Substitutions in a nanobody against 6-carboxy-5,6,7,8-tetrahydropterin synthase

The target is 6-carboxy-5,6,7,8-tetrahydropterin synthase from Flammeovirgaceae, possibly just one domain of it, and the binder is a 122-residue nanobody (VHH).

Target sequence: MKIFKSYTFEAAHFLPHMPEGHPCRRIHGHSWKMELHFDGELVMPYEWLIDFHEIDTAVDPIYKILDHNFLNEVEGLENPTSEVISIWVWNKVKAKLPALYKVVIFETPEAGSEYLGE

Starting nanobody: QVQLVESGGGLVQPGGSLRLSCAASGFTFEINSMGWYRQAPGKQRELVARFKDEDYTKYADSVKGRFTISGDNAKNTVYLQMNSLKPEDTAVYYCNALARDREDREVYEHYWGQGTQVTVSS

Here is the predicted structure of the unmutated complex.
Amino acid sequence: MKIFKSYTFEAAHFLPHMPEGHPCRRIHGHSWKMELHFDGELVMPYEWLIDFHEIDTAVDPIYKILDHNFLNEVEGLENPTSEVISIWVWNKVKAKLPALYKVVIFETPEAGSEYLGE
Amino acid sequence: QVQLVESGGGLVQPGGSLRLSCAASGFTFEINSMGWYRQAPGKQRELVARFKDEDYTKYADSVKGRFTISGDNAKNTVYLQMNSLKPEDTAVYYCNALARDREDREVYEHYWGQGTQVTVSS
Repeated sequence: MKIFKSYTFEAAHFLPHMPEGHPCRRIHGHSWKMELHFDGELVMPYEWLIDFHEIDTAVDPIYKILDHNFLNEVEGLENPTSEVISIWVWNKVKAKLPALYKVVIFETPEAGSEYLGE
Repeated sequence: QVQLVESGGGLVQPGGSLRLSCAASGFTFEINSMGWYRQAPGKQRELVARFKDEDYTKYADSVKGRFTISGDNAKNTVYLQMNSLKPEDTAVYYCNALARDREDREVYEHYWGQGTQVTVSS
């Protein structure tokens, strides 16, 4: 069985390795979306894979770090591409929720990164 | 523009304490976060602590366990409690706000106070 949960957060970032004058060198705010995807078996007697509340509880600490923050000053996000953020989220969540198999980070509605843990 | 008003600097003996305060005002800006940076003579300006809210703060490694940042986001105010001060903490301390113009919401900028001198000397 596969399920997912998504979260939206507002955060500022810049990409420090871009050339001077590149738009990504300025500090931009985005409405980000993250999706956490889980794979596993239904758990009796509830017949769910995971309680969505349990997912929320595991995510809440990292959500509070990300939301309304300046990502470049978060440890591990000094170069905060959608790829780096997806890895960072995986590393914070996977141990708490072992059924996690994919993290998706959208910087904009049109573009994002997928990380499968490898 | 964003105006940052700092207070609380001064001269203190090693092992002493100081409390810095900063309030931001500005009619056209939205503030992401506030913090404190410092600059010693001949050194680059460095982050000391940043306050987003009660759920997230960041500290430089050199001040962890000695300094505590706190704030009141409703008043756009940030405080830095500095304990167990060392001569190495001697610097000009700058209040910072990361903010964007409400009319140009795409880009954030750093805004700086004028700085307050902290001197740790016997």

The site on the target takes in the strand residues Glu10 to Ala12 and His28 to Ser31, the helical residues Lys64, Ile65 and Glu73, and the loop residues Ile27, Asp67 to Phe70, Val74 and Glu75. Numbering is sequential along each chain and follows no antibody scheme.

All structures and effects here are computed, and none comes from an experiment. Each candidate is made from the parent sequence, meaning the best design so far, and compared with it.

1. E106H changes a CDR3 glutamate whose backbone hydrogen bonds to the backbone of target Gly29. The prediction is that binding stays about flat. His106 keeps that bond and rests against target Gly29 and His30, but binder Val107 loses its packing and binder Tyr108 loses its backbone bond to target Ile27. Gains and losses may simply cancel, and the parent stays.

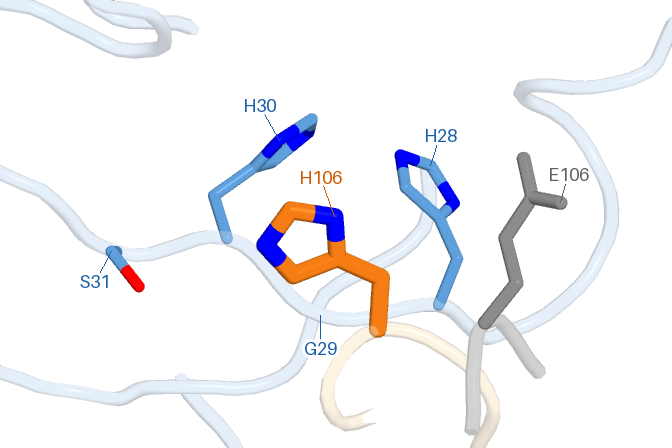
E106H beside target His28, Gly29, His30 and Ser31, with the old side chain gray, the new one orange and target residues blue. The close-ups each come from a single predicted structure, whose polar contacts are dashed; the text goes by what most predictions agree on, which may be fewer bonds.

2. Y108D replaces a CDR3 tyrosine that lies against target Ala12, Ile27 and Gly29 and shares a backbone hydrogen bond with Ile27. With Y108D in place, the target is predicted to be engaged far worse than by the parent. The model finds no reliable binding arrangement. A short, charged side chain is probably a poor cover for this largely nonpolar patch.

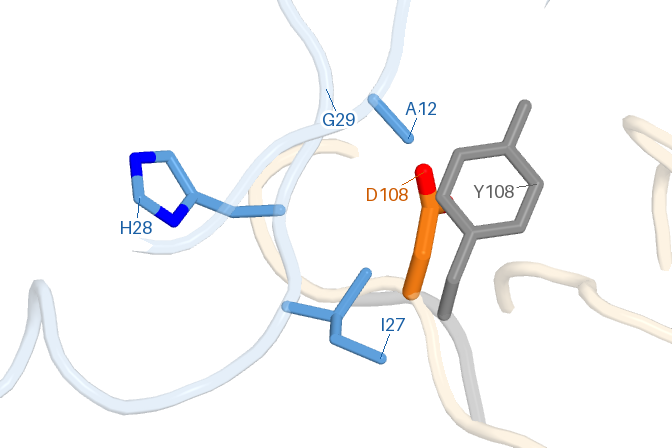
Y108D with target Ala12, Ile27, His28 and Gly29.

3. D55E lengthens a CDR2 aspartate that sits against target Lys64. D55E is predicted to weaken binding greatly, and the nanobody can no longer be placed with confidence. The charge is the same, so the contacts offer little explanation, though the loop may depend on the shorter side chain for its shape.

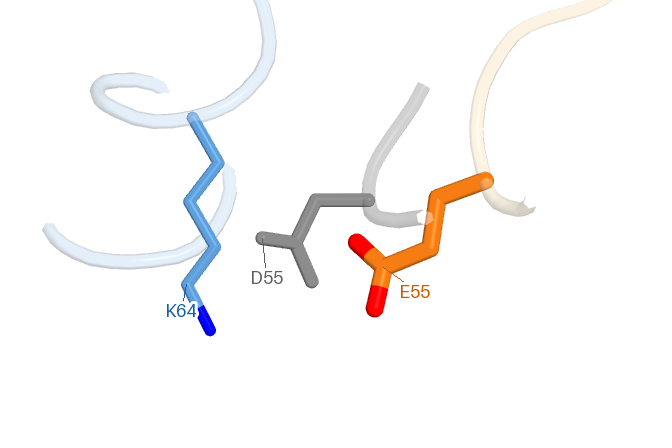
D55E with target Lys64.

4. R50G/K52R/Y56W/Y108A alters three CDR2 residues along with Tyr108 in CDR3. Binder Arg50 forms a salt bridge with target Glu73. Binder Lys52 hydrogen bonds to the backbone of Lys64 and Asp67 and leans on His68 and Asn69, while binder Tyr56 touches Ile65, Asn69 and Val74 and bonds to the Glu73 backbone. Against the parent, predicted binding is far weaker. No dependable complex emerges, and the loss cannot be assigned to any one substitution.

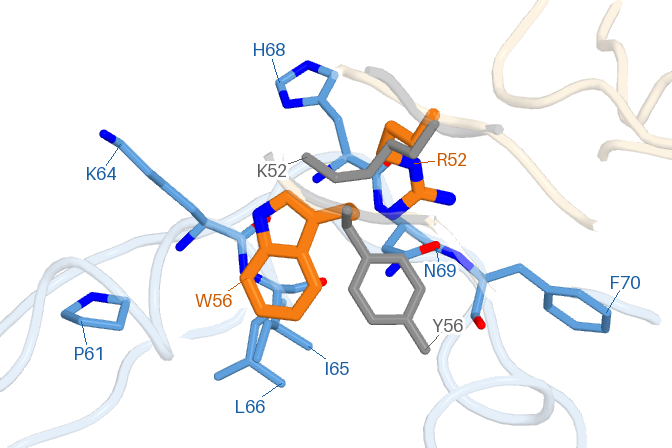
K52R and Y56W laid onto the parent's pose, near target Lys64, Ile65, His68 and Asn69.

5. K52Y alone replaces the CDR2 lysine that reaches the backbone of target Lys64 and Asp67. If the binder carries K52Y, it is expected to bind much less strongly. Its position on the target becomes uncertain. A flexible chain ending in an amine suits backbone carbonyls, and a rigid ring probably cannot reach them in the same way.

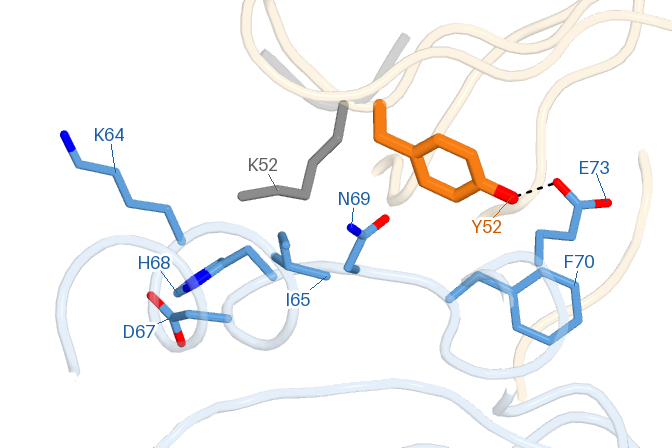
K52Y with target Lys64, Asp67, His68 and Asn69.

6. K58R changes a CDR2 lysine that lies along target Glu73 and hydrogen bonds to its backbone. The computed call is that binding is sharply down, with no trustworthy model of the complex. Arginine keeps the positive charge, so its broader, flat tip may be what fits poorly.

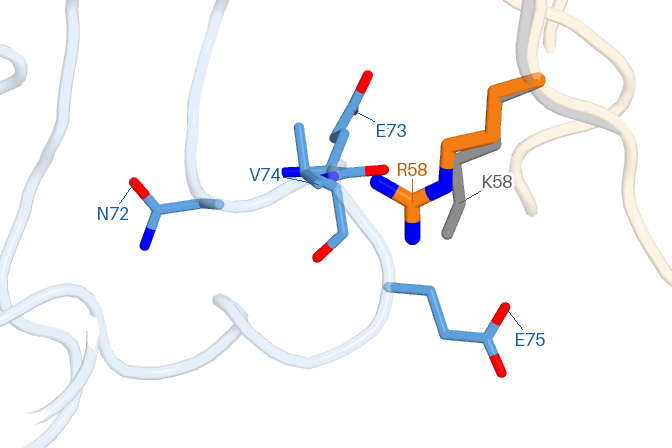
K58R laid onto the parent's pose, near target Asn72, Glu73, Val74 and Glu75.

7. Y56L swaps the CDR2 tyrosine that covers target Ile65, Asn69 and Val74 and bonds to the Glu73 backbone. With leucine there, modelled engagement is far poorer than the parent's, and the docking is unreliable. Hydrophobicity alone seems insufficient, since leucine lacks the reach, flat face and hydroxyl of tyrosine.

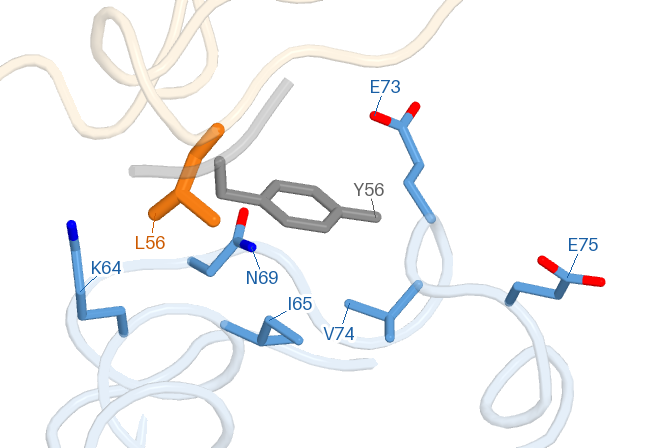
Y56L with target Ile65, Asn69, Glu73 and Val74.

8. Y56E puts an acid in place of that same tyrosine. It is predicted to weaken binding severely and leaves no convincing bound arrangement. A carboxylate would be unwelcome beside target Ile65 and near the acidic Glu73. Taken with the leucine result, though, the simplest inference is that the tyrosine itself is missed.

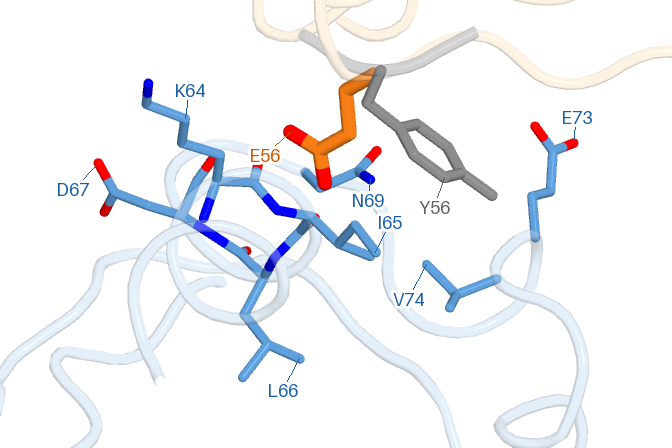
Y56E laid onto the parent's pose, near target Ile65, Asn69, Glu73 and Val74.

9. R50Q/Y56G/E106D/Y108R changes the binder's salt-bridge partner for target Glu73, both tyrosines discussed above, and the residue paired with the target Gly29 backbone. Relative to the parent, computed binding is much weaker. The model cannot settle on a complex. Losing either tyrosine has already been costly, but these four effects cannot be separated.

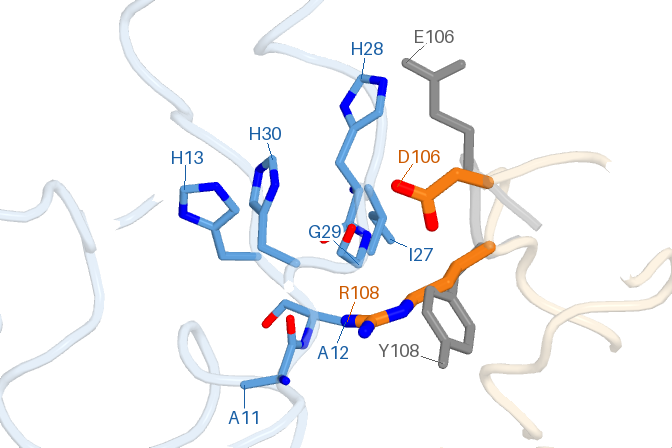
Y108R and E106D laid onto the parent's pose, near target Ala12, Ile27, His28 and Gly29.

10. L98F enlarges a CDR3 leucine that contacts target Ile27 and Phe70. With this substitution, the nanobody is expected to bind more strongly. Phe98 keeps those contacts and reaches Ala12, so the ring probably fills the nonpolar patch more fully.

The interface also shifts elsewhere. Binder Asp55 gains a salt bridge to target Lys64, and binder Arg100 and Arg105 gain salt bridges to target Glu10, while binder Tyr56 lets go of Glu73 and Val74. L98F is carried forward in the new parent sequence.

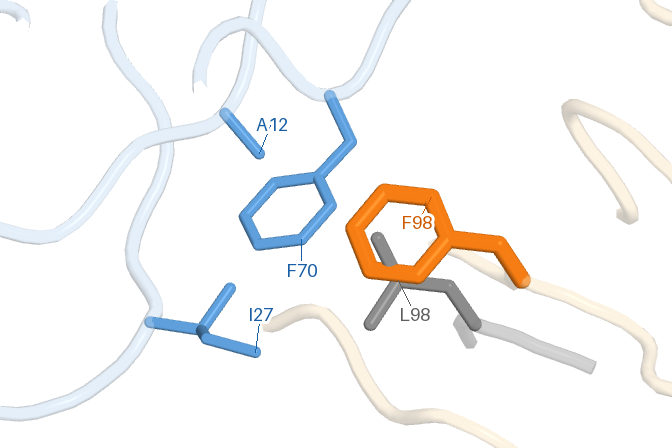
L98F with target Ala12, Ile27 and Phe70.

11. R50Y/Y56N/F98R/Y108G replaces the arginine at target Glu73 and three aromatic residues. In this parent, binder Tyr56 touches Ile65 and Asn69, Phe98 touches Ala12, Ile27 and Phe70, and Tyr108 touches Ala12 and Gly29. The prediction has binding far down, with no credible placement on the target. Stripping so much nonpolar packing is a plausible cause, although no single change can be blamed.

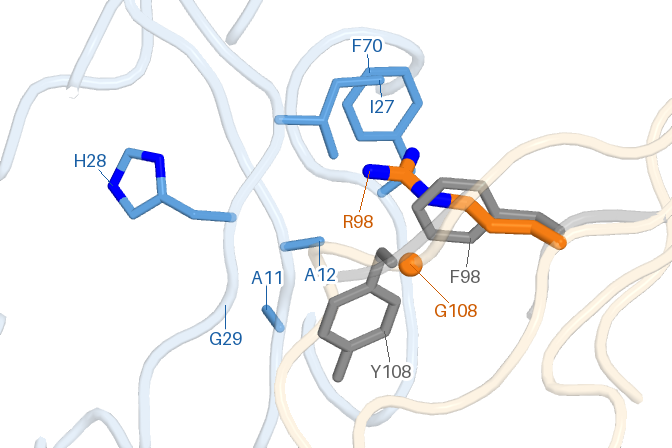
F98R and Y108G laid onto the parent's pose, near target Ala12, Ile27, Gly29 and Phe70.

12. Y108K puts a positive charge where the CDR3 tyrosine covers target Ala12 and Gly29. With lysine in place, the target is predicted to be held far less well, and the bound geometry is unresolved. Both charges have now fared badly here, which suggests that these small target residues want a broad, neutral surface over them.

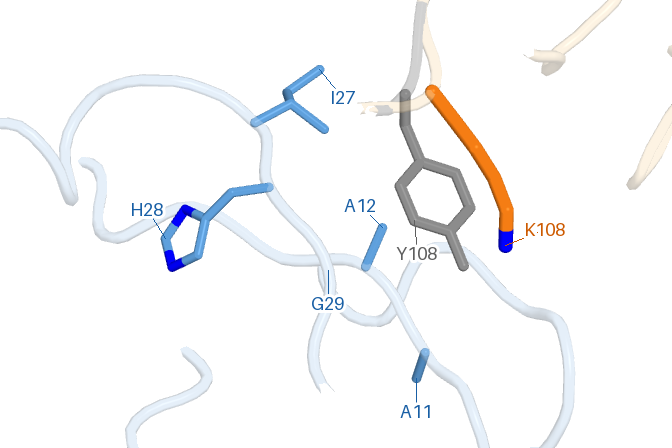
Y108K laid onto the parent's pose, near target Ala11, Ala12, Ile27 and Gly29.

13. R50Y alone changes the CDR2 arginine that packs against target Glu73 and pairs with its charge. R50Y weakens predicted binding by a large margin, and no reliable complex is found. Tyrosine cannot form the salt bridge, which points to that pairing as an important anchor.

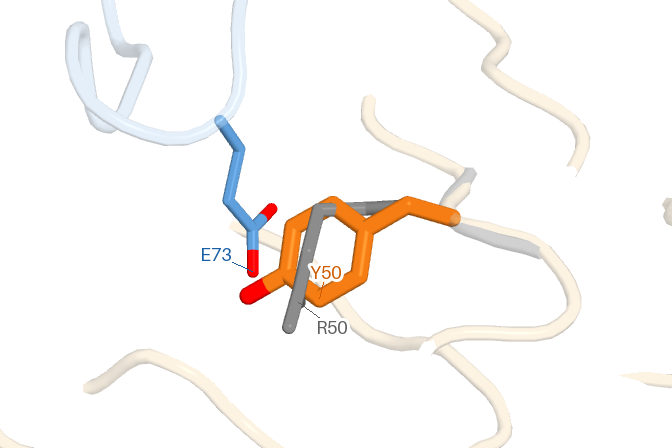
R50Y laid onto the parent's pose, near target Glu73.

14. R50K/Y56F/F98V/R100L changes the binder arginines paired with target Glu73 and Glu10, the tyrosine on Ile65 and Asn69, and the phenylalanine on Ala12, Ile27 and Phe70. Compared with the parent, modelled binding is far weaker, and the placement is doubtful. R50K and Y56F are chemically mild, but this combination cannot show whether either would be tolerated alone.

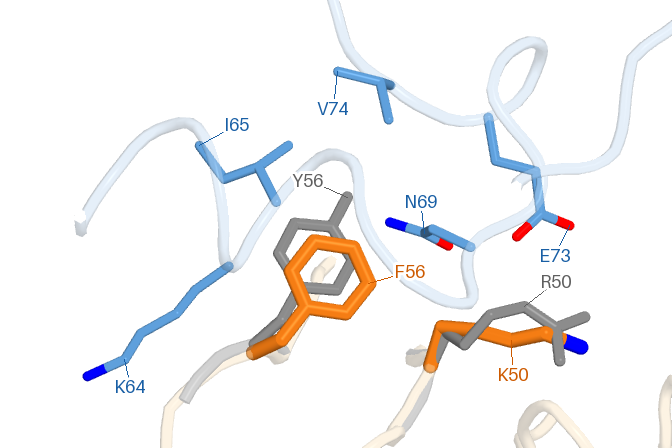
Y56F and R50K laid onto the parent's pose, near target Ile65, Asn69 and Glu73.

15. F98Y/R100K/R105Y/E106R stays within CDR3, altering the ring on target Ala12, Ile27 and Phe70, both arginines at Glu10, and the backbone partner of Gly29. Edited this way, the binder is expected to bind much less strongly. The model gives no firm arrangement to inspect. A hydroxyl on the nonpolar patch or the charge reversal at 106 could contribute, but neither is isolated.

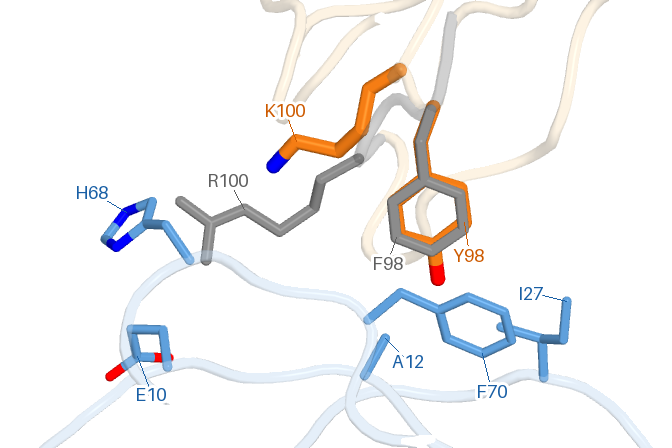
F98Y and R100K laid onto the parent's pose, near target Glu10, Ala12, Ile27 and Phe70.

16. H110Y replaces a CDR3 histidine that rests on target Phe70. The call from the model is that binding is down, though less drastically. Tyr110 still touches Phe70 and even adds a hydrogen bond to target Glu73. The contacts do not explain the drop, and an extra hydrogen bond is evidently no guarantee of a better design.

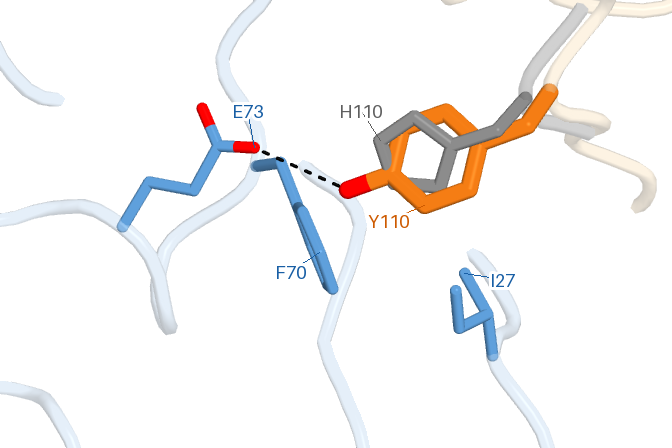
H110Y with target Ile27, Phe70 and Glu73.

17. Y56R/R105K/E106V/Y108P changes the tyrosine on target Ile65 and Asn69, an arginine at Glu10, the backbone partner of Gly29, and the tyrosine over Ala12 and Gly29. With these in place, computed engagement is far worse than the parent's, and no well-defined complex results. Both tyrosines are gone again, and proline may also distort CDR3, but the individual effects are unknown.

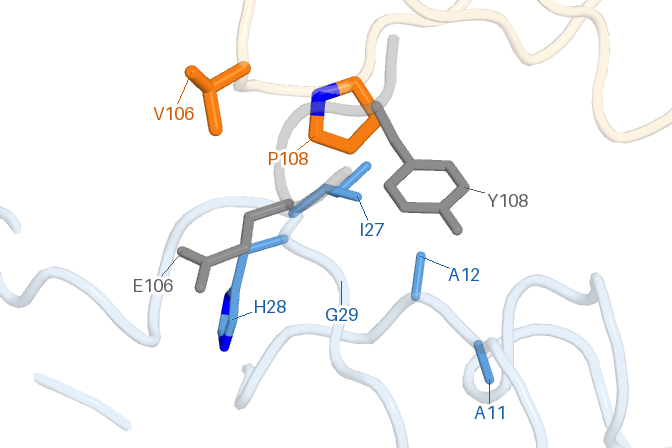
Y108P and E106V laid onto the parent's pose, near target Ala12, Ile27, His28 and Gly29.

18. R100Q/R105I/E106H/H110M replaces, all in CDR3, both arginines paired with target Glu10, the glutamate at Gly29 and the histidine on Phe70. Together they are predicted to strengthen binding. His106 keeps the backbone bond to Gly29, lies against Gly29 and His30, and hydrogen bonds to both the backbone and side chain of target Ser31. Met110 spans target Ile27 and Phe70, while binder Phe98 trades Ile27 for Asn69.

Binder Gln100 and Ile105 only graze the target, so the Glu10 salt bridges appear dispensable in this setting. Closer fit along the strand and the nonpolar patch may explain the gain. E106H alone was about neutral in the earlier parent, however, so the credit belongs to the set. All four are carried forward.

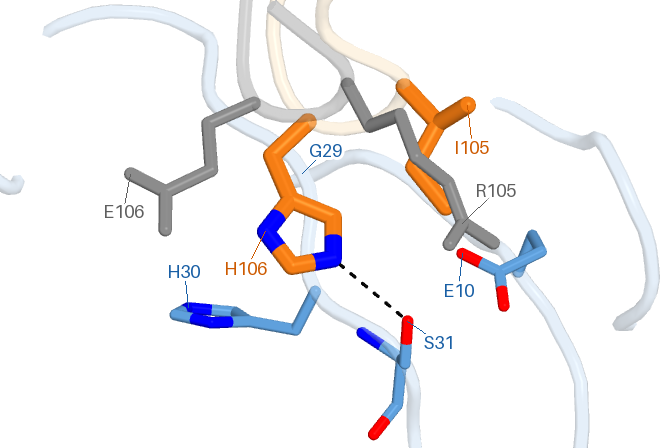
E106H and R105I with target Glu10, Gly29, His30 and Ser31.

19. N32L replaces a CDR1 asparagine that, in this parent, rests against target His68. Against the parent, predicted binding is stronger. Leu32 touches the same residue, and binder Lys52 loses its bond to the target Lys64 backbone. Leucine may offer the histidine ring a better nonpolar surface, though the contacts alone do not account for the gain. N32L is kept.

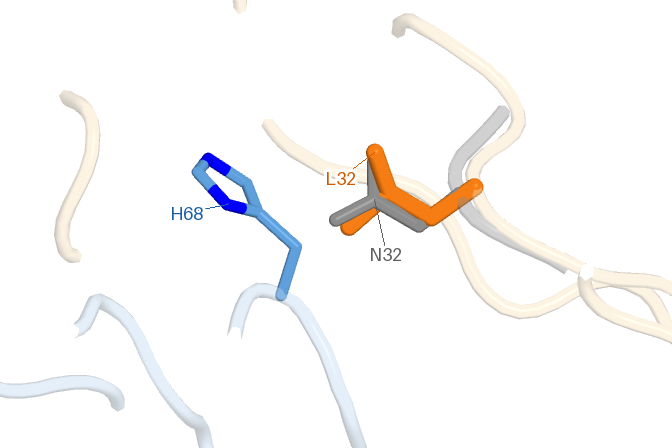
N32L with target His68.

The best design overall carries N32L/L98F/R100Q/R105I/E106H/H110M. It is predicted to bind far better than the starting nanobody, and its interface is modelled with confidence.

Final sequence: QVQLVESGGGLVQPGGSLRLSCAASGFTFEILSMGWYRQAPGKQRELVARFKDEDYTKYADSVKGRFTISGDNAKNTVYLQMNSLKPEDTAVYYCNAFAQDREDIHVYEMYWGQGTQVTVSS

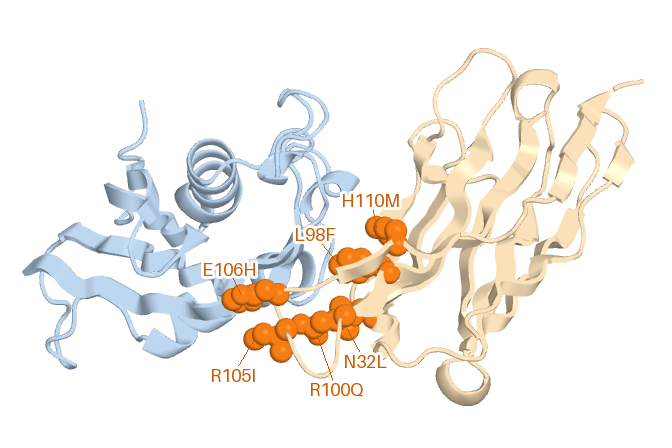
The whole final complex, with the target pale blue, the binder pale orange and the side chains that differ from the start shown as orange spheres.

For this target, the predictions favor keeping the CDR2 contacts as they are. That means Arg50 for the salt bridge to target Glu73, Lys52 for the Asp67 backbone, Asp55 beside Lys64, Tyr56 on Ile65 and Lys58 at the Glu73 backbone. Every single substitution tried at these positions is strongly disfavored, even the charge-preserving D55E and K58R.

Over target Ala12, Ile27, Gly29 and Phe70, the predictions favor sizeable neutral side chains: phenylalanine at binder position 98, tyrosine at 108 and, as part of a set, methionine at 110. That set also puts histidine at 106, along target Gly29 to Ser31, and does without salt bridges to Glu10. In CDR1, leucine at 32 is preferred to asparagine against target His68.

The changes to avoid, on these predictions, are a charge at binder position 108, leucine or glutamate at 56, and tyrosine at 50, 52 or 110.